# Mutating a nanobody against an Actinomycetes ATPase

The target was an ATPase from Actinomycetes, possibly a single domain of it: MSTTKRYVVTRRIHAAPQDVFRVLADPARHKDTEPGDWVRDAIDPQPITDTGQIFAINMFLEQAGGHYVMHNRVTEYDEDRTIAWEPGLLDDAGNHSPGGWFWRYDLQPDGDATAVTLTYDWTDTPQSFADQIGGMPPFPEQFIAESLATLDRAVR

The starting nanobody, numbered sequentially along its chain, was: EVQLVESGGGLVQPGGSLRLSCAASGYTSSIDVMGWYRQAPGKGREFVAAINRSRDTYYADSVKGRFTISRDNSKNTVYLQMNSLRAEDTAVYYCAAKKGGEFFFEYWGQGTQVTVSS

The predicted pose of the binder on its target:
């Protein structure tokens, strides 16, 4: 099976690309862009302005034993067009080791709105890690669509 | 540097009960979360339950109301009381442990077999 391991969902959001991008580039706003209680407050949030930045988010997931901190390394940053990050482990020496999955948002102007495509890709997640959390991703594709709907509400 | 040893598995009839134990040894002072995962033949490893040092507990939906996780911090031991067992609970049960705030479970036991069969 030559199977891509990803969900790709597009939503037309009634906001300009720069308004959508501003929310995505602000870790302090990320708790308001996801459904449920999974993504919580950012830790010492700073605006995302370039690749290589690491931002930390308080998270909640039962498979992780409740609360944990996820460290996200920005991998794509094209202002008002593309932003992506890879969640991972940050060790005591400051080294970031990605888990093999990423979030990617692509913004395409569409009149007075924006076509926002969210890609959640776990192709490079090791099977041993996927087993530890009961499979990847820990949610159905509908969650990605709900994520975009939540972003839509957060930017309005 | 942390070793986890499970015990208490076995063969039980549907509707029966088993109690699993997992003792942690070695450098256990950094361990906050301990939990149980299970893997049935031909399936992926599945979260069952977890407990932290403050005794907050979390359960997979498939086991809520039937399984109870608990811990004895003085013995660095976690327990899983499994009641009302069903055939679908048949699996190897693995103990897991991690530091607080971490996403990944760093330490795993060798597993103990639970078989629910008439």
């Amino acid at each position: 099976m030559s199977t891509t391991k990803r969900y790709v969902v597009t939503r037309r959001i009634h906001a300009a690309p720069q308004d959508v991008f501003r929310v995505l580039a602000d870790p302090a706003r990320h708790k308001d862009t996801e459904p449920g209680d999974w993504v919580r407050d950012a830790i010492d949030p700073q605006p995302i302005t370039d690749t290589g930045q690491i931002f930390a988010i308080n998270m909640f997931l039962e498979q992780a034993g409740g609360h944990y901190v996820m460290h996200n390394r920005v991998t794509e940053y094209d202002e008002d067009r593309t932003i992506a990050w890879e969640p991972g482990l940050l060790d005591d020496a400051g080294n970031h080791s990605p888990g093999g999955w990423f979030w990617r948002y692509d913004l395409q102007p569409d009149g007075d709105a924006t076509a926002v495509t969210l890609t959640y890709d776990w192709t490079d997640t090791p099977q041993s890690f996927a087993d530890q959390i009961g499979g990847m991703p820990p949610f159905p594709e509908q969650f990605i669509a709900e994520s975009l709907a939540t972003l839509d509400r957060a930017v309005r | 540097e942390v070793q986890l040893v499970e015990s208490g598995g076995g063969l039980v009839q549907p509707g029966g009960s088993l109690r699993l134990s997992c003792a942690a040894s070695g450098y256990t002072s950094s361990i906050d979360v301990m939990g149980w995962y299970r893997q049935a033949p031909g399936k992926g490893r599945e979260f069952v339950a977890a407990i932290n040092r403050s005794r907050d507990t979390y359960y997979a939906d498939s086991v809520k109301g039937r399984f109870t996780i608990s811990r004895d911090n003085s013995k660095n031991t976690v327990y899983l009381q499994m009641n009302s067992l069903r055939a679908e609970d048949t699996a190897v049960y693995y103990c897991a442990a991690k530091k607080g705030g971490e996403f990944f479970f760093e330490y795993w036991g060798q597993g103990t077999q639970v078989t629910v069969s008439s």

Every structure and outcome here came from prediction, and binding was never measured.

## Step 1: Tyr58Asn

We began in the nanobody's CDR2 with Tyr58Asn, which was predicted to be neutral. The tyrosine had rested against the target's Phe60, Glu62, Gly65 and Gly66. Asparagine gave up that packing for a hydrogen bond to the Gly65 backbone, while the binder's Phe47, Ala50 and Phe105 settled against the same glycine. Those gains may have offset the lost ring. The starting design remained the parent sequence.

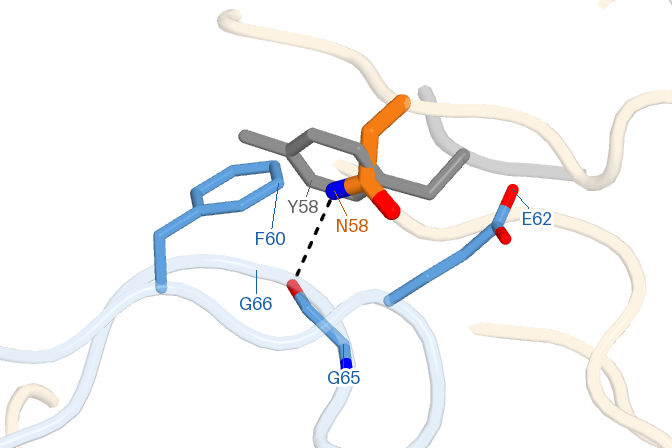
Tyr58Asn beside target Phe60, Glu62, Gly65 and Gly66, with the old side chain gray, the new one orange and the target's residues blue. Each close-up shows one of several predicted models, with close polar atoms joined by dashes; the description keeps to bonds found in a majority of the models.

## Step 2: Ser54Gly and Arg55Gly

Ser54Gly and Arg55Gly, also in CDR2, were predicted to be harmless. Neither position touched the target consistently before or after, so removing the side chains probably cost the interface little. It brought no benefit either, and the parent sequence stayed.

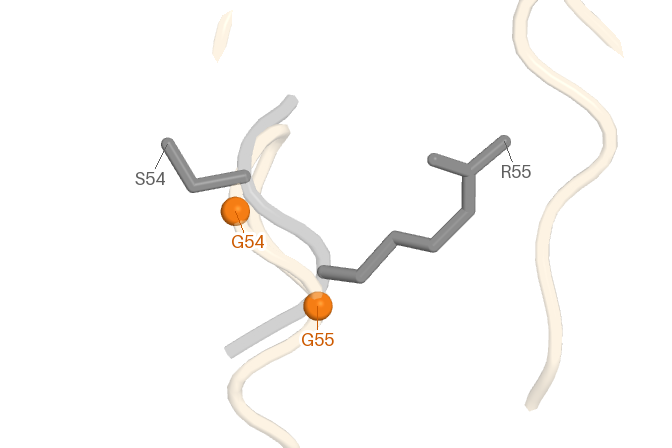
Ser54Gly and Arg55Gly, with no target residue near enough to draw.

## Step 3: Phe103Asp and Phe104Val

In CDR3, Phe103Asp with Phe104Val ranked far worse. Look at what the rings had been doing: Phe103 lay against the target's Ala64, Tyr68, Met70, Trp101 and Phe129, and Phe104 shared the last two. The variant could not be placed with confidence. Burying a charge in such a hydrophobic pocket is costly, making aspartate the natural suspect, although valine may have contributed.

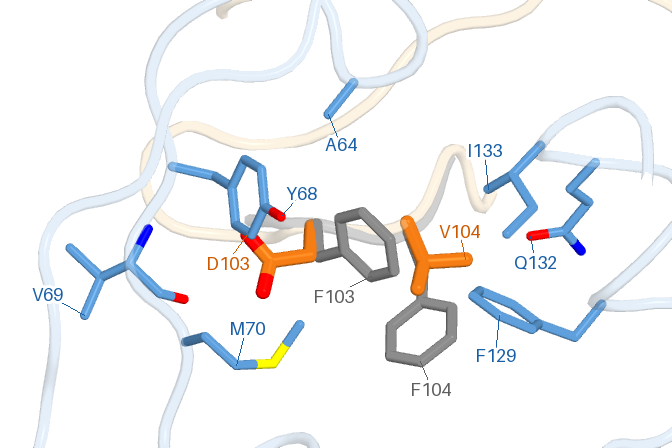
Phe103Asp and Phe104Val, overlaid on the parent's pose near target Tyr68, Met70, Phe129 and Ile133.

## Step 4: Gly101Trp and Phe104Tyr

The CDR3 mutations Gly101Trp and Phe104Tyr came out behind in the prediction. The binder's Gly101 had made a backbone hydrogen bond with the backbone of target Val69, and Phe104 had leaned on target Trp101 and Phe129. No reliable pose emerged. Tryptophan might have crowded the backbone pairing, or the new hydroxyl might have fitted poorly; this pair could not tell us which.

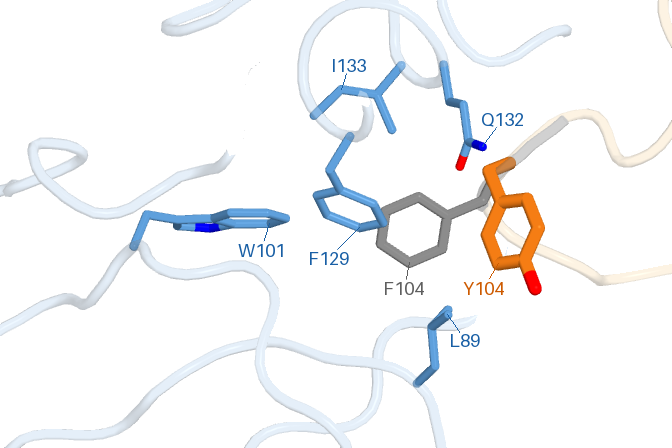
Phe104Tyr near target Leu89, Trp101, Phe129, Gln132 and Ile133.

## Step 5: Ala50Val and Phe104Asn

Ala50Val in CDR2 and Phe104Asn in CDR3 together ranked better. Alanine had only grazed the target's Gly65, whereas the larger valine packed against Gln63. Asparagine left target Trp101, stayed against Phe129 and used its amide to hydrogen-bond with Gln132.

Notice that the neighbors adjusted too. The binder's Val33 met Gly65, Asn52 bonded to that glycine's backbone, and Phe105 paired backbone to backbone with Gln132. Meanwhile, the binder's Phe47 lost Glu62 and Phe103 lost Ala64. The new hydrogen bonds plausibly outweighed those losses, though neither mutation could claim the credit alone. Both entered the parent sequence.

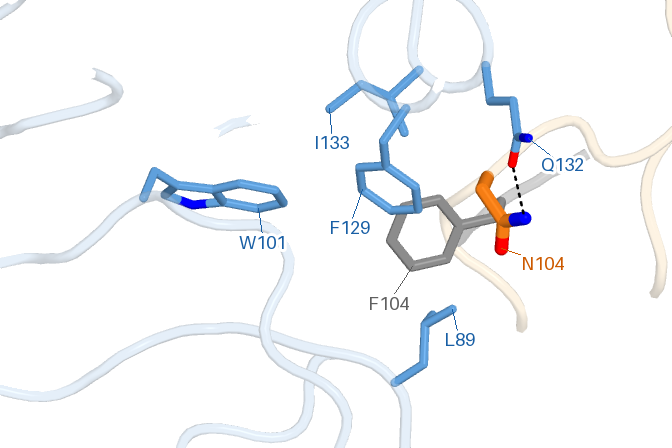
Phe104Asn near target Trp101, Phe129 and Gln132.

## Step 6: Val50Arg and Phe103Trp

Val50Arg with Phe103Trp was predicted to be strongly deleterious. Arginine exchanged valine's contact with target Gln63 for a salt bridge and a hydrogen bond to Glu62, plus packing on Gly65. Tryptophan kept the target's Tyr68, Met70 and Trp101, lost Ile133, and reached Gly88, Leu89 and Phe129.

That sounds attractive, but the binder's Asn52 lost its bond to Gly65, and Tyr58 came away from Gly65 and Gly66. One or both bulky side chains may have pushed CDR2 off this target loop.

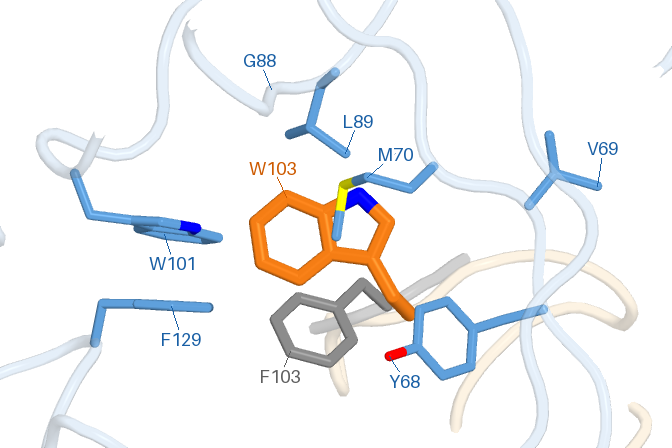
Phe103Trp among target Tyr68, Met70, Gly88, Leu89, Trp101 and Phe129.

## Step 7: Phe103Leu

Phe103Leu, on its own, was predicted to be beneficial. Leucine touched the same target residues as phenylalanine had: Tyr68, Met70, Trp101 and Ile133. The contacts therefore did not explain the gain, although a smaller, branched hydrophobic side chain may have fitted more comfortably. Leu103 joined the parent sequence.

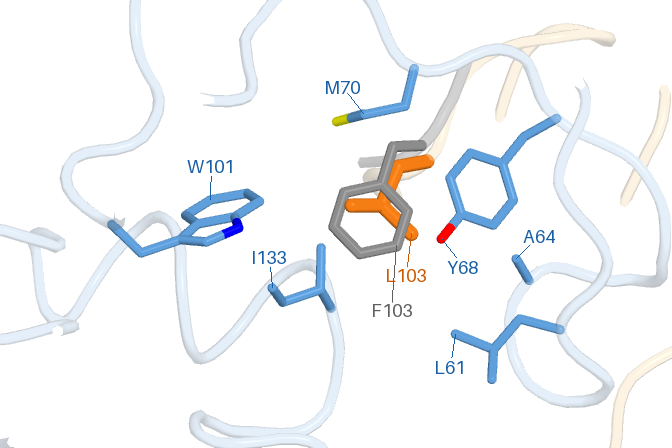
Phe103Leu among target Tyr68, Met70, Trp101 and Ile133.

## Step 8: Phe105Leu

The same substitution farther along CDR3, Phe105Leu, came out far behind in the prediction. Phe105 had been hydrogen-bonded to the target's Gln132 through their backbones, and with leucine the pose became uncertain. Since leucine could make that bond too, the contact alone did not account for the drop. Perhaps the ring helped hold CDR3 in shape.

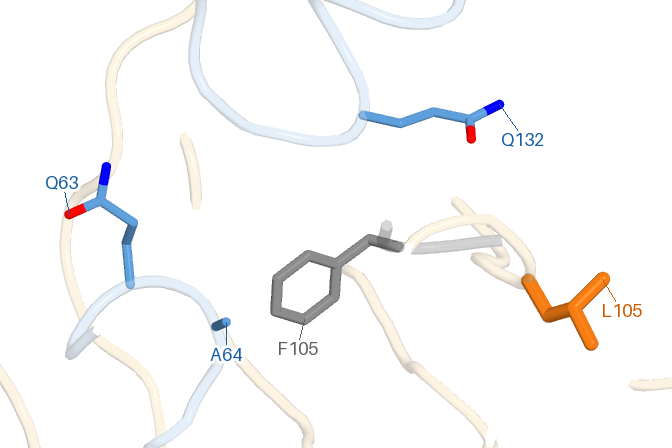
Phe105Leu, overlaid on the parent's pose near target Gln63, Ala64 and Gln132.

## Step 9: Gly101Ser and Glu102His

Gly101Ser and Glu102His, neighbors in CDR3, were predicted to be helpful. Serine preserved the backbone pairing with the target's Val69. Glutamate had merely brushed target Tyr68, while histidine lay against Leu89. The binder's framework Tyr37 lost its hydrogen bond to the Gln63 backbone.

Histidine's ring may have offered useful packing, and serine may have steadied the loop, but their effects were not separated. Both were carried into the parent sequence.

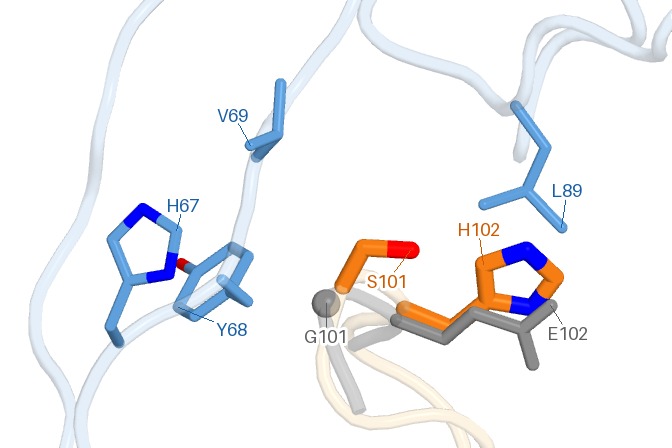
Gly101Ser and Glu102His beside target His67, Tyr68, Val69 and Leu89.

## Step 10: Tyr58Ser and Phe105Ser

Tyr58Ser with Phe105Ser ranked far worse, and the model could not settle on a pose. Tyr58 had covered the target's Phe60, Glu62, Gly65 and Gly66, and Phe105 had paired with the Gln132 backbone. Recall that asparagine had been tolerated at 58 in the starting design, whereas leucine had not been at 105. That cast more suspicion on 105, without clearing Ser58.

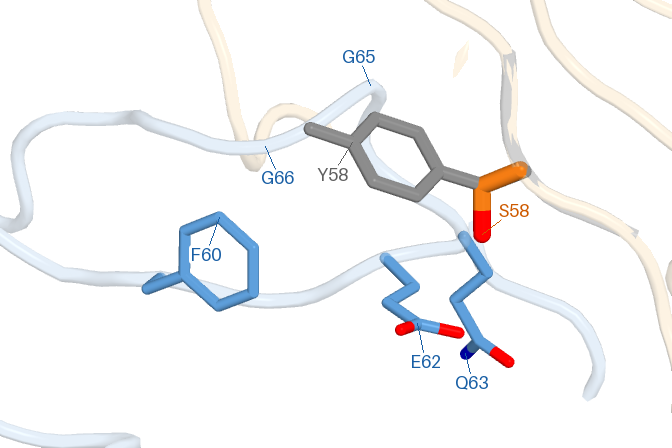
Tyr58Ser, overlaid on the parent's pose near target Phe60, Glu62, Gly65 and Gly66.

## Step 11: Tyr58Ser and Phe105Leu

Combining Tyr58Ser with Phe105Leu was predicted to be very harmful. With no trustworthy pose, we could not follow what became of the packing around target Gly65 or the bond to Gln132. Phe105Leu alone had already caused a large drop, so this revealed little about Ser58.

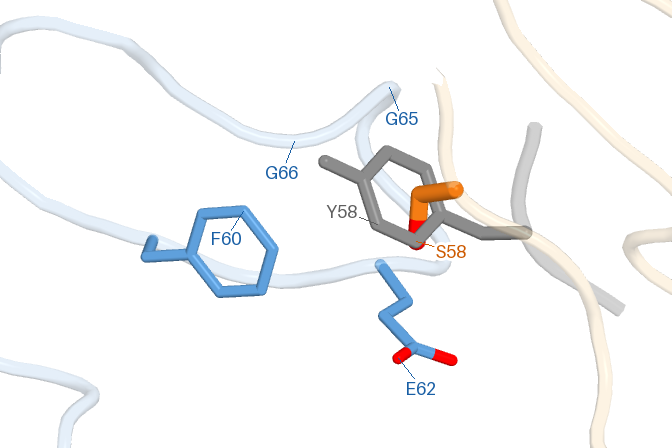
Tyr58Ser beside target Phe60, Glu62, Gly65 and Gly66.

## Step 12: Leu103Asn

The single mutation Leu103Asn fell far behind in the prediction. Leucine had nestled among the target's Tyr68, Met70, Trp101 and Ile133, but the asparagine variant found no dependable placement. These side chains are similar in size, so polarity was the likely problem: an amide gives up water on burial and needs hydrogen-bond partners in return.

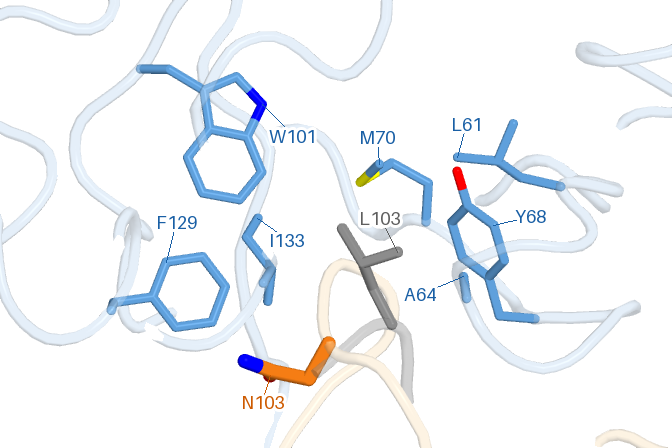
Leu103Asn among target Tyr68, Met70, Trp101, Phe129 and Ile133.

## Step 13: Leu103Phe and Phe105Leu

Leu103Phe and Phe105Leu, which swapped the two side chains, ranked far worse. Phe103 kept leucine's target partners and added Gly88, Leu89 and Phe129. Leu105 retained the backbone bond to target Gln132 and also packed against it, and the binder's Tyr37 regained its bond to Gln63.

These richer contacts did not explain the outcome. It did agree with the single mutations, which had favored leucine at 103 and phenylalanine at 105.

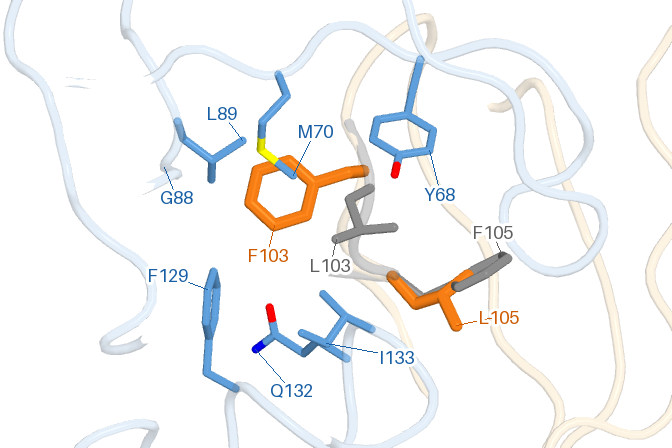
Leu103Phe and Phe105Leu near target Tyr68, Met70, Leu89, Phe129, Gln132 and Ile133.

## Step 14: Val50Arg and Phe105Ser

For Val50Arg with Phe105Ser, the predicted effect was strongly deleterious. Val50 had rested on the target's Gln63 and Phe105 had bonded to Gln132, but the variant's position was unresolved. Each mutation had appeared in another poorly ranked pair and neither was tried alone, so crowding at 50 and loss of the ring at 105 both remained possible causes.

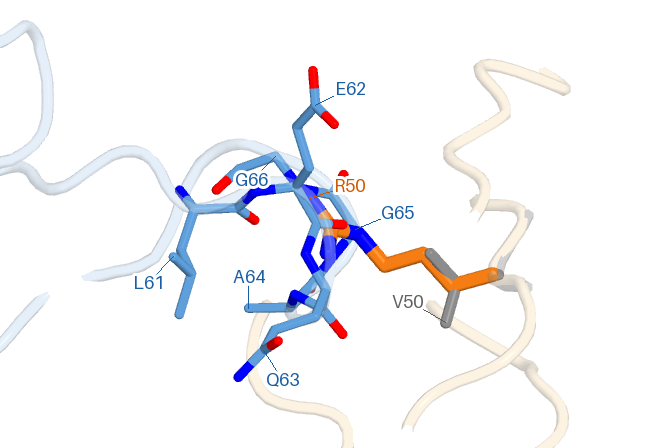
Val50Arg, overlaid on the parent's pose near target Glu62, Gln63, Ala64 and Gly65.

## Step 15: His102Asp and Phe105Met

His102Asp with Phe105Met was predicted to be harmful. Aspartate still touched the target's Leu89, and methionine kept the backbone bond to Gln132. In the binder's framework, Tyr37 recovered its bond to Gln63, and Arg45 packed against and hydrogen-bonded with target Asp131. However, the binder's Lys98 stopped packing on Ala64. A charge beside leucine, or a flexible chain replacing the ring, could have outweighed the gains.

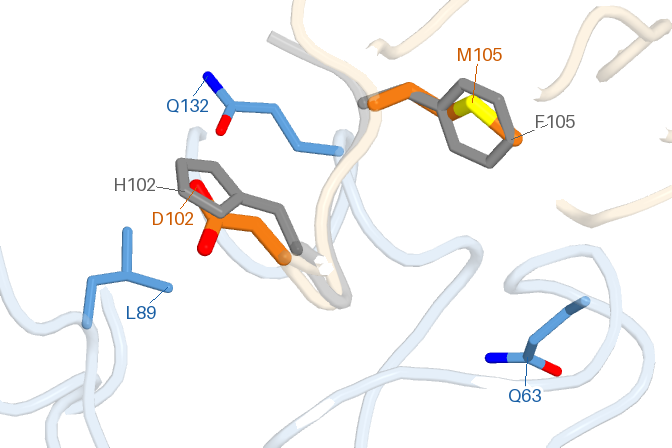
His102Asp and Phe105Met near target Gln63, Leu89 and Gln132.

## Step 16: Ser101Asn and Leu103Phe

Ser101Asn with Leu103Phe came out behind in the prediction. Asparagine maintained the backbone pairing with target Val69 and added packing against it, while phenylalanine added target Phe129 to leucine's contacts. Once again, extra contacts did not explain the ranking. Undoing Phe103Leu was a plausible cause, leaving the effect of Asn101 unknown.

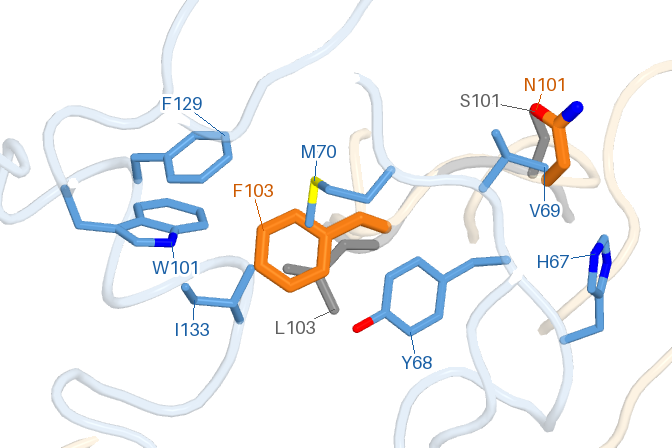
Ser101Asn and Leu103Phe near target Tyr68, Val69, Met70, Trp101, Phe129 and Ile133.

## What this target wanted from a binder

The best design was the parent sequence from step 9, carrying Ala50Val, Gly101Ser, Glu102His, Phe103Leu and Phe104Asn. It ranked far better than the start, with a confidently predicted interface.

Its sequence was: EVQLVESGGGLVQPGGSLRLSCAASGYTSSIDVMGWYRQAPGKGREFVAVINRSRDTYYADSVKGRFTISRDNSKNTVYLQMNSLRAEDTAVYYCAAKKGSHLNFEYWGQGTQVTVSS

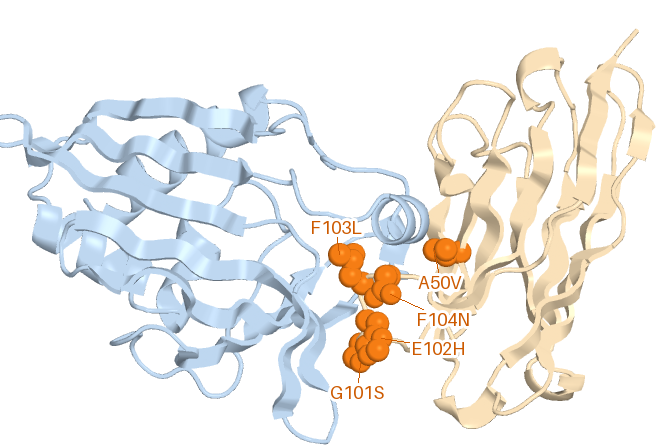
The final complex, with the target pale blue, the binder pale orange and the side chains changed from the start as orange spheres.

The clearest preferences lay in CDR3. The predictions favored a medium-sized hydrophobic residue at 103, with leucine fitting among the target's Tyr68, Met70, Trp101 and Ile133. They also favored phenylalanine at 105, where every variant with a replacement ranked worse. Backbone bonds flanked the pocket, from the binder's small Ser101 to Val69 and from Phe105 to Gln132. His102 against Leu89 and a polar Asn104 bonding to Gln132 were supported too, though only as members of pairs.

The rest of the modelled interface gripped the target from Phe60 to Gly66. The binder's Phe47 and compact Val50 packed on Gln63, Lys98 and Asn52 bonded to the backbones of Ala64 and Gly65, and Val33 and Tyr58 covered Gly65. Position 58 had also accepted asparagine, and the side chains at 54 and 55 appeared dispensable.

The predictions argued against polar residues at 103 and against removing the ring at 105. More tentatively, they disfavored arginine at 50 and tryptophan at 101 or 103. Throughout, they rewarded a suitable side chain in each place more reliably than they rewarded extra contacts.